Designing a minibinder for a streptococcal nucleotidyltransferase

An isoleucine on a loop of the target, a putative nucleotidyltransferase from Streptococcus, offers a greasy knob for a binder to close around. Elsewhere the site is mostly helical, with lysines, an arginine and a tyrosine among its side chains. Our starting point is a 63-residue minibinder.

Target sequence: MLHHYLNTARTQMNKYLSGDKVKPKKYFYALRPILACRWIEKYHSIPPILFDDLVKELLPDEMKEHVSRLLDIKINSPEGMEIEPIKPIQDYILDNIQELDAYIQNVTEEKKEWETLNQFFLEELGHD

Starting binder: MSLEEKLRAMTTEELEELMLEASNAFWDLVDDNADLSFLKEKQKEYNRLIEIAMRIIEERAAQ

The binder's second and third helices gather around that isoleucine, Ile49, and the second also runs past the target's Lys25, Tyr29 and Arg32. Each variant is built on the baseline, the best design so far, and compared with it. All structures here, and all verdicts on binding, come from computation rather than measurement.

With arginine in place of Phe26 and lysine in place of Asp31, the binder is predicted to bind far less tightly. Phe26 rests against the target's Ile49, and Asp31 forms salt bridges with its Arg32 and Lys74. The variant has no reliable modelled placement, so its contacts are unknown. A charge beside a hydrophobic knob and a lysine facing positive residues are both plausible culprits.

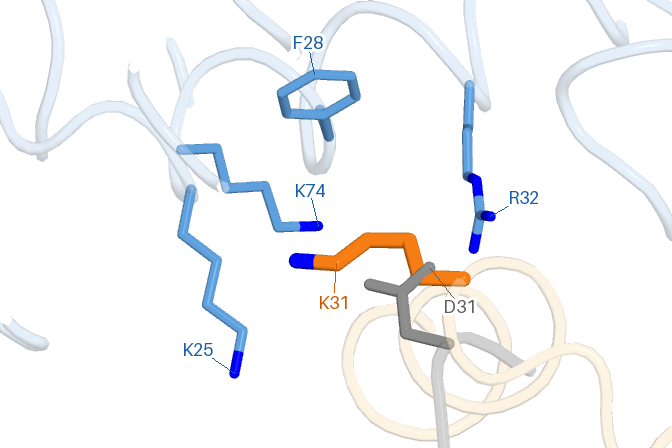
Lysine in place of Asp31, overlaid on the starting pose near the target's Lys25, Arg32 and Lys74, with the old side chain gray, the new one orange and target residues blue. Only one of the repeated predictions is pictured each time, with dashes for its possible hydrogen bonds; only those that persist from model to model count as bonds in the text.

If the binder takes valine in place of Ile50, its complex is expected to form about as readily. Valine is one carbon smaller but still meets the target's Met1 and His4, and the binder's Tyr46 now also leans on His4. The extra carbon seems dispensable, and the baseline stays.

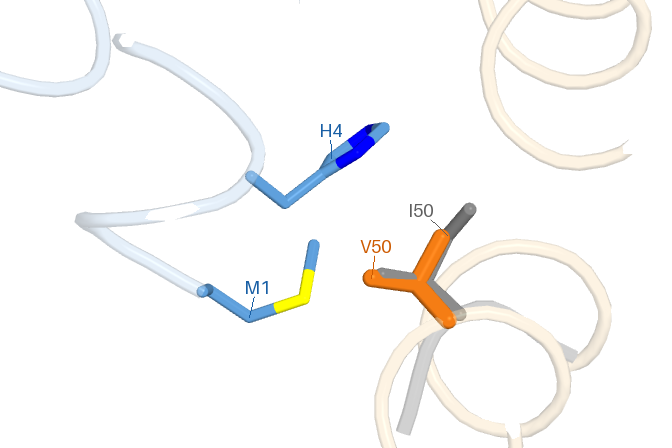
Valine in place of Ile50, beside the target's Met1 and His4.

Serine in place of Asn24 leaves predicted binding essentially unchanged. Asparagine hydrogen-bonds to the target's Gln12 and lies against its Tyr29, while the shorter serine keeps only the Tyr29 contact. That hydrogen bond may be worth little, as often happens when water can satisfy the same groups. Asn24 stays.

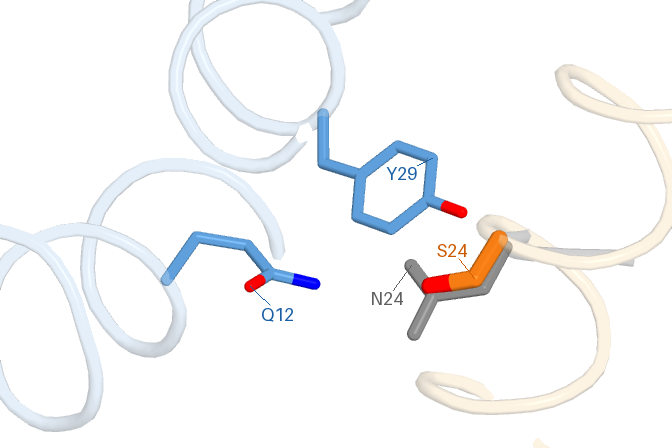
Serine in place of Asn24, with the target's Gln12 and Tyr29.

Binding by the variant with glutamate in place of Asp31 is predicted to resemble that of the baseline. The longer acid preserves the salt bridges to the target's Arg32 and Lys74 and adds some packing against Arg32. These flexible partners can apparently accommodate either length. With no clear gain, aspartate remains.

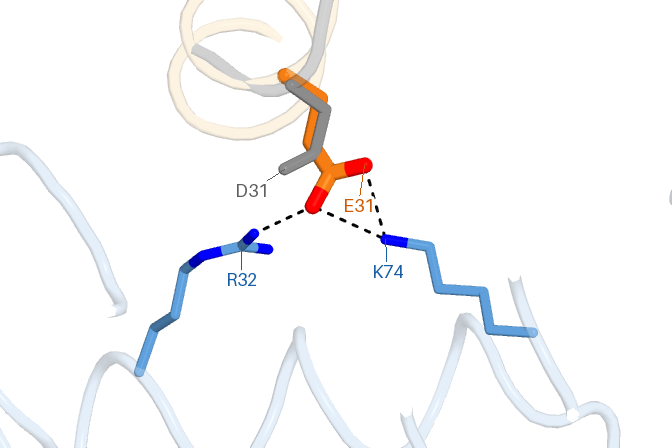
Glutamate in place of Asp31, with the target's Arg32 and Lys74.

With tyrosine in place of Trp27, the binder appears to bind more tightly in the model. Both residues lie against the target's Arg32 and share a backbone hydrogen bond with it, but tyrosine also touches the neighbouring Pro33. Aromatic rings pack well against proline, and the smaller ring may fit this spot more snugly. Tyr27 joins the baseline.

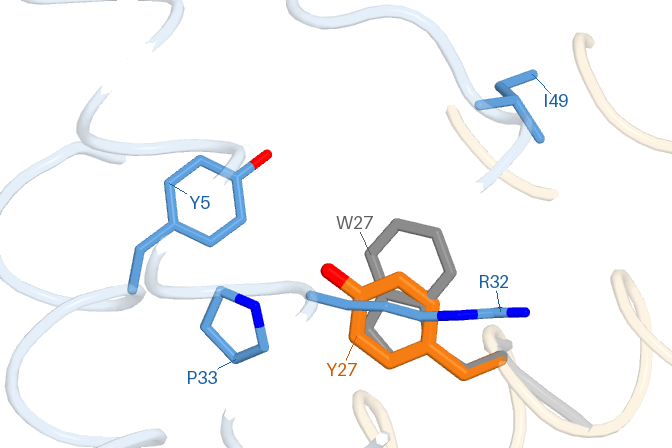
Tyrosine in place of Trp27, among the target's Tyr5, Arg32, Pro33 and Ile49.

If the binder takes aspartate in place of Leu20, the complex is predicted to form just as readily. Leucine's packing against the target's Thr11 and Gln12 gives way to a hydrogen bond with Thr8, and the binder's Tyr46 again settles against His4. This polar stretch seems to accept either kind of contact. Leu20 is kept.

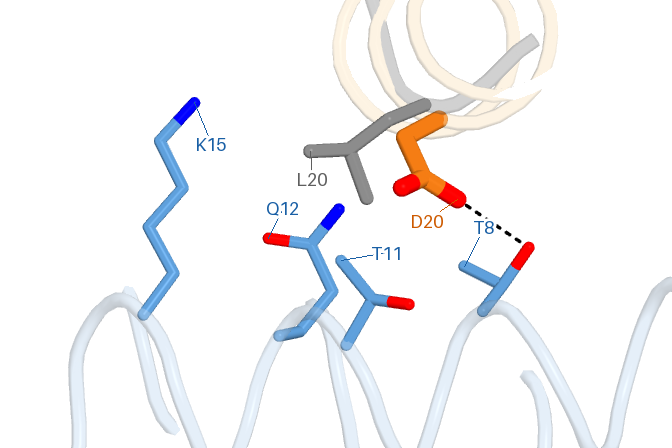
Aspartate in place of Leu20, near the target's Thr8, Thr11, Gln12 and Lys15.

Threonine in place of Asp28 sharply weakens predicted binding. Aspartate forms a salt bridge with the target's Lys25 while both touching and hydrogen-bonding to its Tyr29. Threonine retains only the hydrogen bond. The binder's Tyr27 also leaves Pro33, and a baseline salt bridge between the binder's Glu17 and the target's Lys15 disappears. The missing charge is a likely cause, and the substitution is dropped.

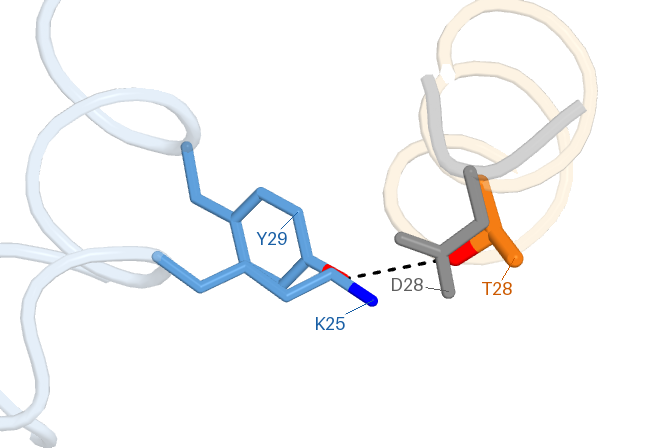
Threonine in place of Asp28, with the target's Lys25 and Tyr29.

Binding by the variant with phenylalanine in place of Tyr27 and alanine in place of Asp31 is predicted to trail the baseline. The ring now touches the target's Phe28, Tyr29 and Arg32, giving up Pro33 and the backbone hydrogen bond. Alanine cannot replace the salt bridges to Arg32 and Lys74, and Glu17 loses its own. Either substitution could be responsible, and neither is kept.

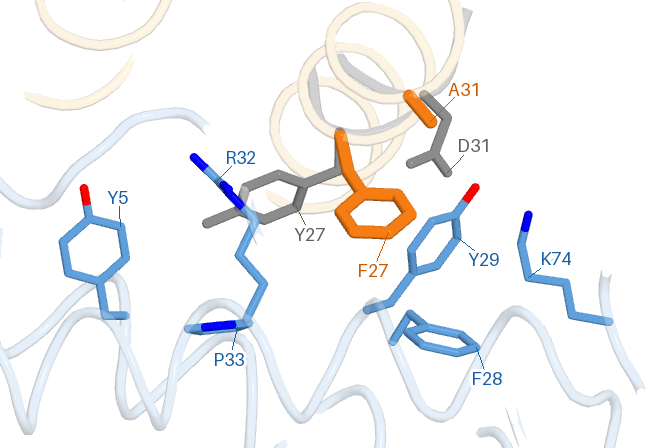
Phenylalanine in place of Tyr27 and alanine in place of Asp31, near the target's Phe28, Tyr29, Arg32, Pro33 and Lys74.

With phenylalanine in place of Tyr27 and tyrosine in place of Gln43, the binder is expected to bind less tightly. Tyr43 keeps glutamine's contact with the target's Ile49, reaches Ile46 and hydrogen-bonds to the backbone of Pro47. Phe27, however, retains only its packing on Arg32, the binder's Leu36 lets go of Ile49, and the Glu17 bridge is absent. New contacts at one position do not ensure a better whole, and the baseline stands.

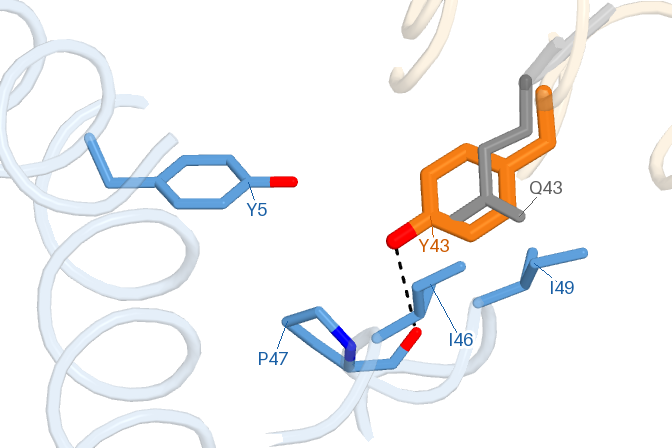
Tyrosine in place of Gln43, with the target's Ile46, Pro47 and Ile49.

If the binder takes threonine in place of Leu39, the complex is predicted to form much less readily. Threonine still touches the target's Ile49, but the binder's Leu36 no longer does, and the Glu17 bridge goes too. A small, partly polar residue that favours helices less probably makes a poorer wall around the isoleucine. Leucine stays.

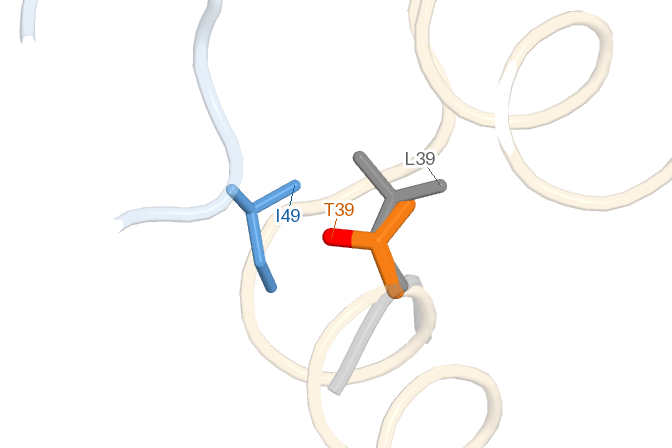
Threonine in place of Leu39, beside the target's Ile49.

Glutamate in place of Leu39 greatly weakens computed binding as well. It too reaches the target's Ile49, and the only contact lost is the Glu17 bridge, so contacts alone explain little. Together with threonine, it suggests that this position needs a hydrophobic side chain, since polar groups are costly to bury. The baseline is unchanged.

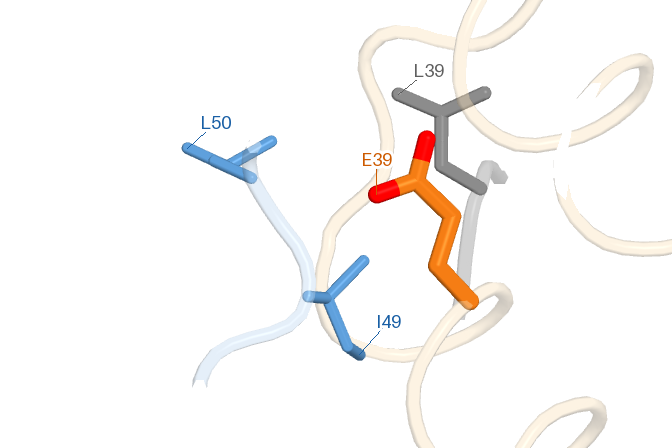
Glutamate in place of Leu39, near the target's Ile49 and Leu50.

Binding by the variant with phenylalanine in place of Ile50 is predicted to fall short of the baseline. The ring keeps the target's His4 but loses Met1. The binder's Tyr46 loses its hydrogen bond to His4, and Tyr27 gains packing on the target's Tyr29 as Asp28 gives it up. Since valine is tolerated, the ring's bulk may be the problem. Ile50 remains.

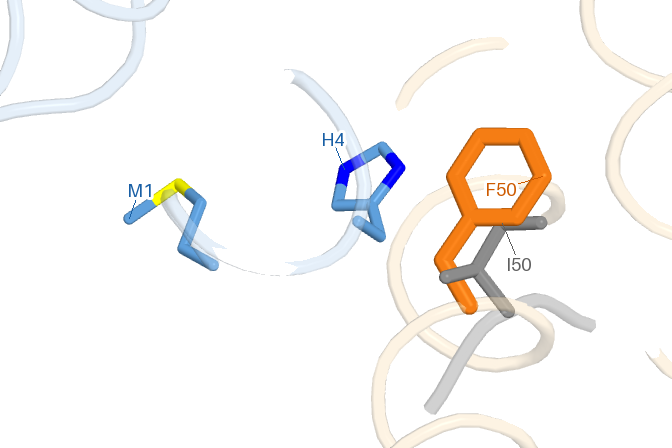
Phenylalanine in place of Ile50, beside the target's Met1 and His4.

With phenylalanine in place of Tyr27 and methionine in place of Tyr46, the binder is predicted to bind much less tightly. Phe27 lies against the target's Tyr29, Arg32 and Pro33 without the backbone hydrogen bond, and Asp28 stops packing on Tyr29. Methionine gives up tyrosine's hydrogen bond to the target's His4 and finds no lasting partner. Both are discarded. Every Phe27 variant lacks the bond to Arg32, hinting that tyrosine's hydroxyl matters, but each carries another substitution too.

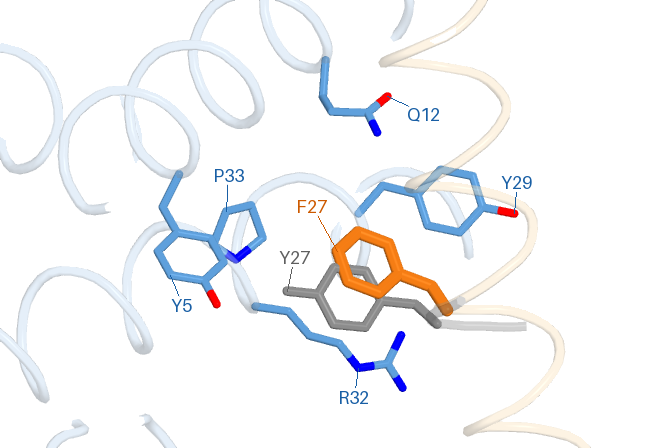
Phenylalanine in place of Tyr27, near the target's Tyr29, Arg32 and Pro33.

If the binder takes tyrosine in place of Met19, the complex is expected to form far less readily. Methionine only grazes the target's His4, and tyrosine only grazes Asn7 and Thr8. Yet the binder's Tyr46 loses its hydrogen bond to His4, and Ile50 loses Met1. A rigid ring at the rim may unsettle the neighbouring contacts, so Met19 stays.

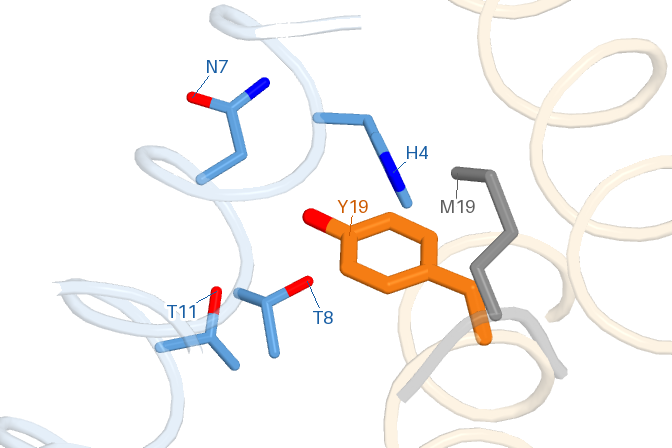
Tyrosine in place of Met19, near the target's His4, Asn7, Thr8 and Thr11.

Phenylalanine in place of Leu39, together with leucine in place of Ile50, severely weakens predicted binding. The original residues meet the target at Ile49 and at Met1 and His4 respectively, but the variant cannot be placed with confidence. Both substitutions are hydrophobic, so shape may be at fault, though we cannot say at which position. Neither is adopted.

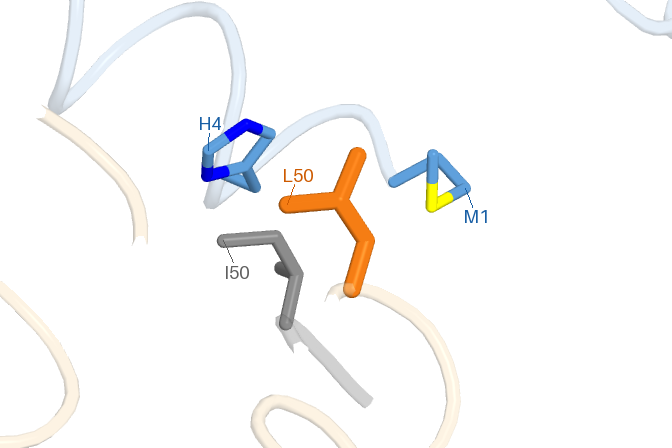
Leucine in place of Ile50, with the target's Met1 and His4.

Binding by the variant with alanine in place of Leu29 and phenylalanine in place of Asn47 is predicted to surpass the baseline. The binder's position 29 has no lasting target contact before or after. Asn47 merely brushes the target's Met1 and Tyr5, whereas phenylalanine packs against Met1 and Ile46, both well suited to a nonpolar ring. Tyr27 adds packing on the target's Tyr29, and Tyr46 on His4. The Glu17 bridge vanishes here too, so it seems inessential. Phe47 offers the more visible explanation, but neither substitution is tested alone, and both enter the baseline.

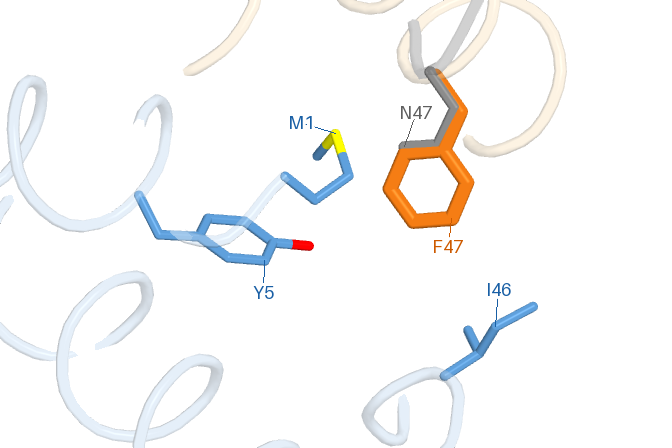
Phenylalanine in place of Asn47, with the target's Met1, Tyr5 and Ile46.

With leucine in place of Asp28, the binder appears to bind far less tightly in the model. Leucine keeps none of aspartate's contacts with the target's Lys25 and Tyr29 and makes no steady new ones. Polar threonine and greasy leucine both lack the negative charge, which strengthens the case that it matters here. Asp28 stays.

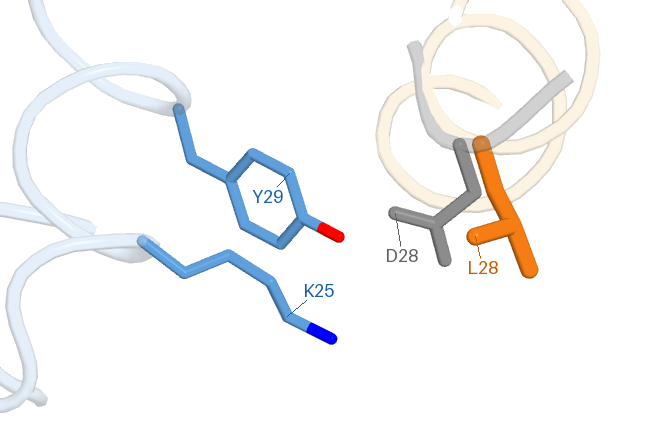
Leucine in place of Asp28, with the target's Lys25 and Tyr29.

The best design overall carries tyrosine in place of Trp27, alanine in place of Leu29 and phenylalanine in place of Asn47. Its interface is modelled with confidence, and its predicted binding is far better than that of the starting binder.

Final binder: MSLEEKLRAMTTEELEELMLEASNAFYDAVDDNADLSFLKEKQKEYFRLIEIAMRIIEERAAQ

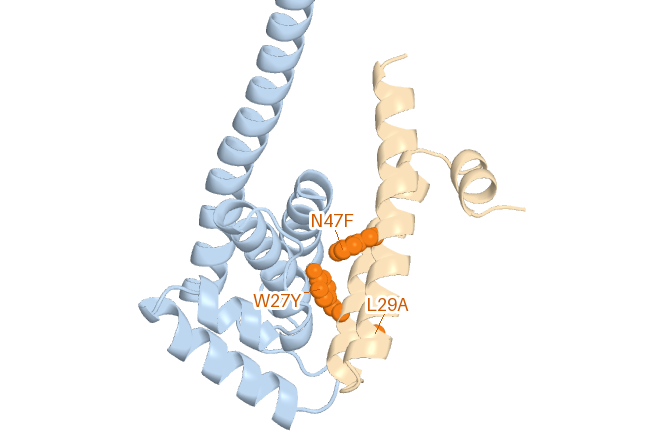
The final complex, with the target pale blue, the binder pale orange and the side chains that differ from the start as orange spheres.

For this target, the predictions favor a largely hydrophobic collar around Ile49, formed by the binder's Phe26, Val30, Leu36 and Leu39 together with Lys40 and Gln43. They favor aspartate at 28 facing the target's Lys25, either acid at 31 facing Arg32 and Lys74, and tyrosine at 27 against Arg32 and Pro33. Around the target's Met1, His4 and Ile46, the preferred arrangement is tyrosine at 46, phenylalanine at 47 (seen only alongside Ala29) and isoleucine or valine at 50. Binder positions 20 and 24 look more forgiving. The predictions argue against removing the charge at 28, putting a polar residue at 39, or crowding a ring into 19 or 50.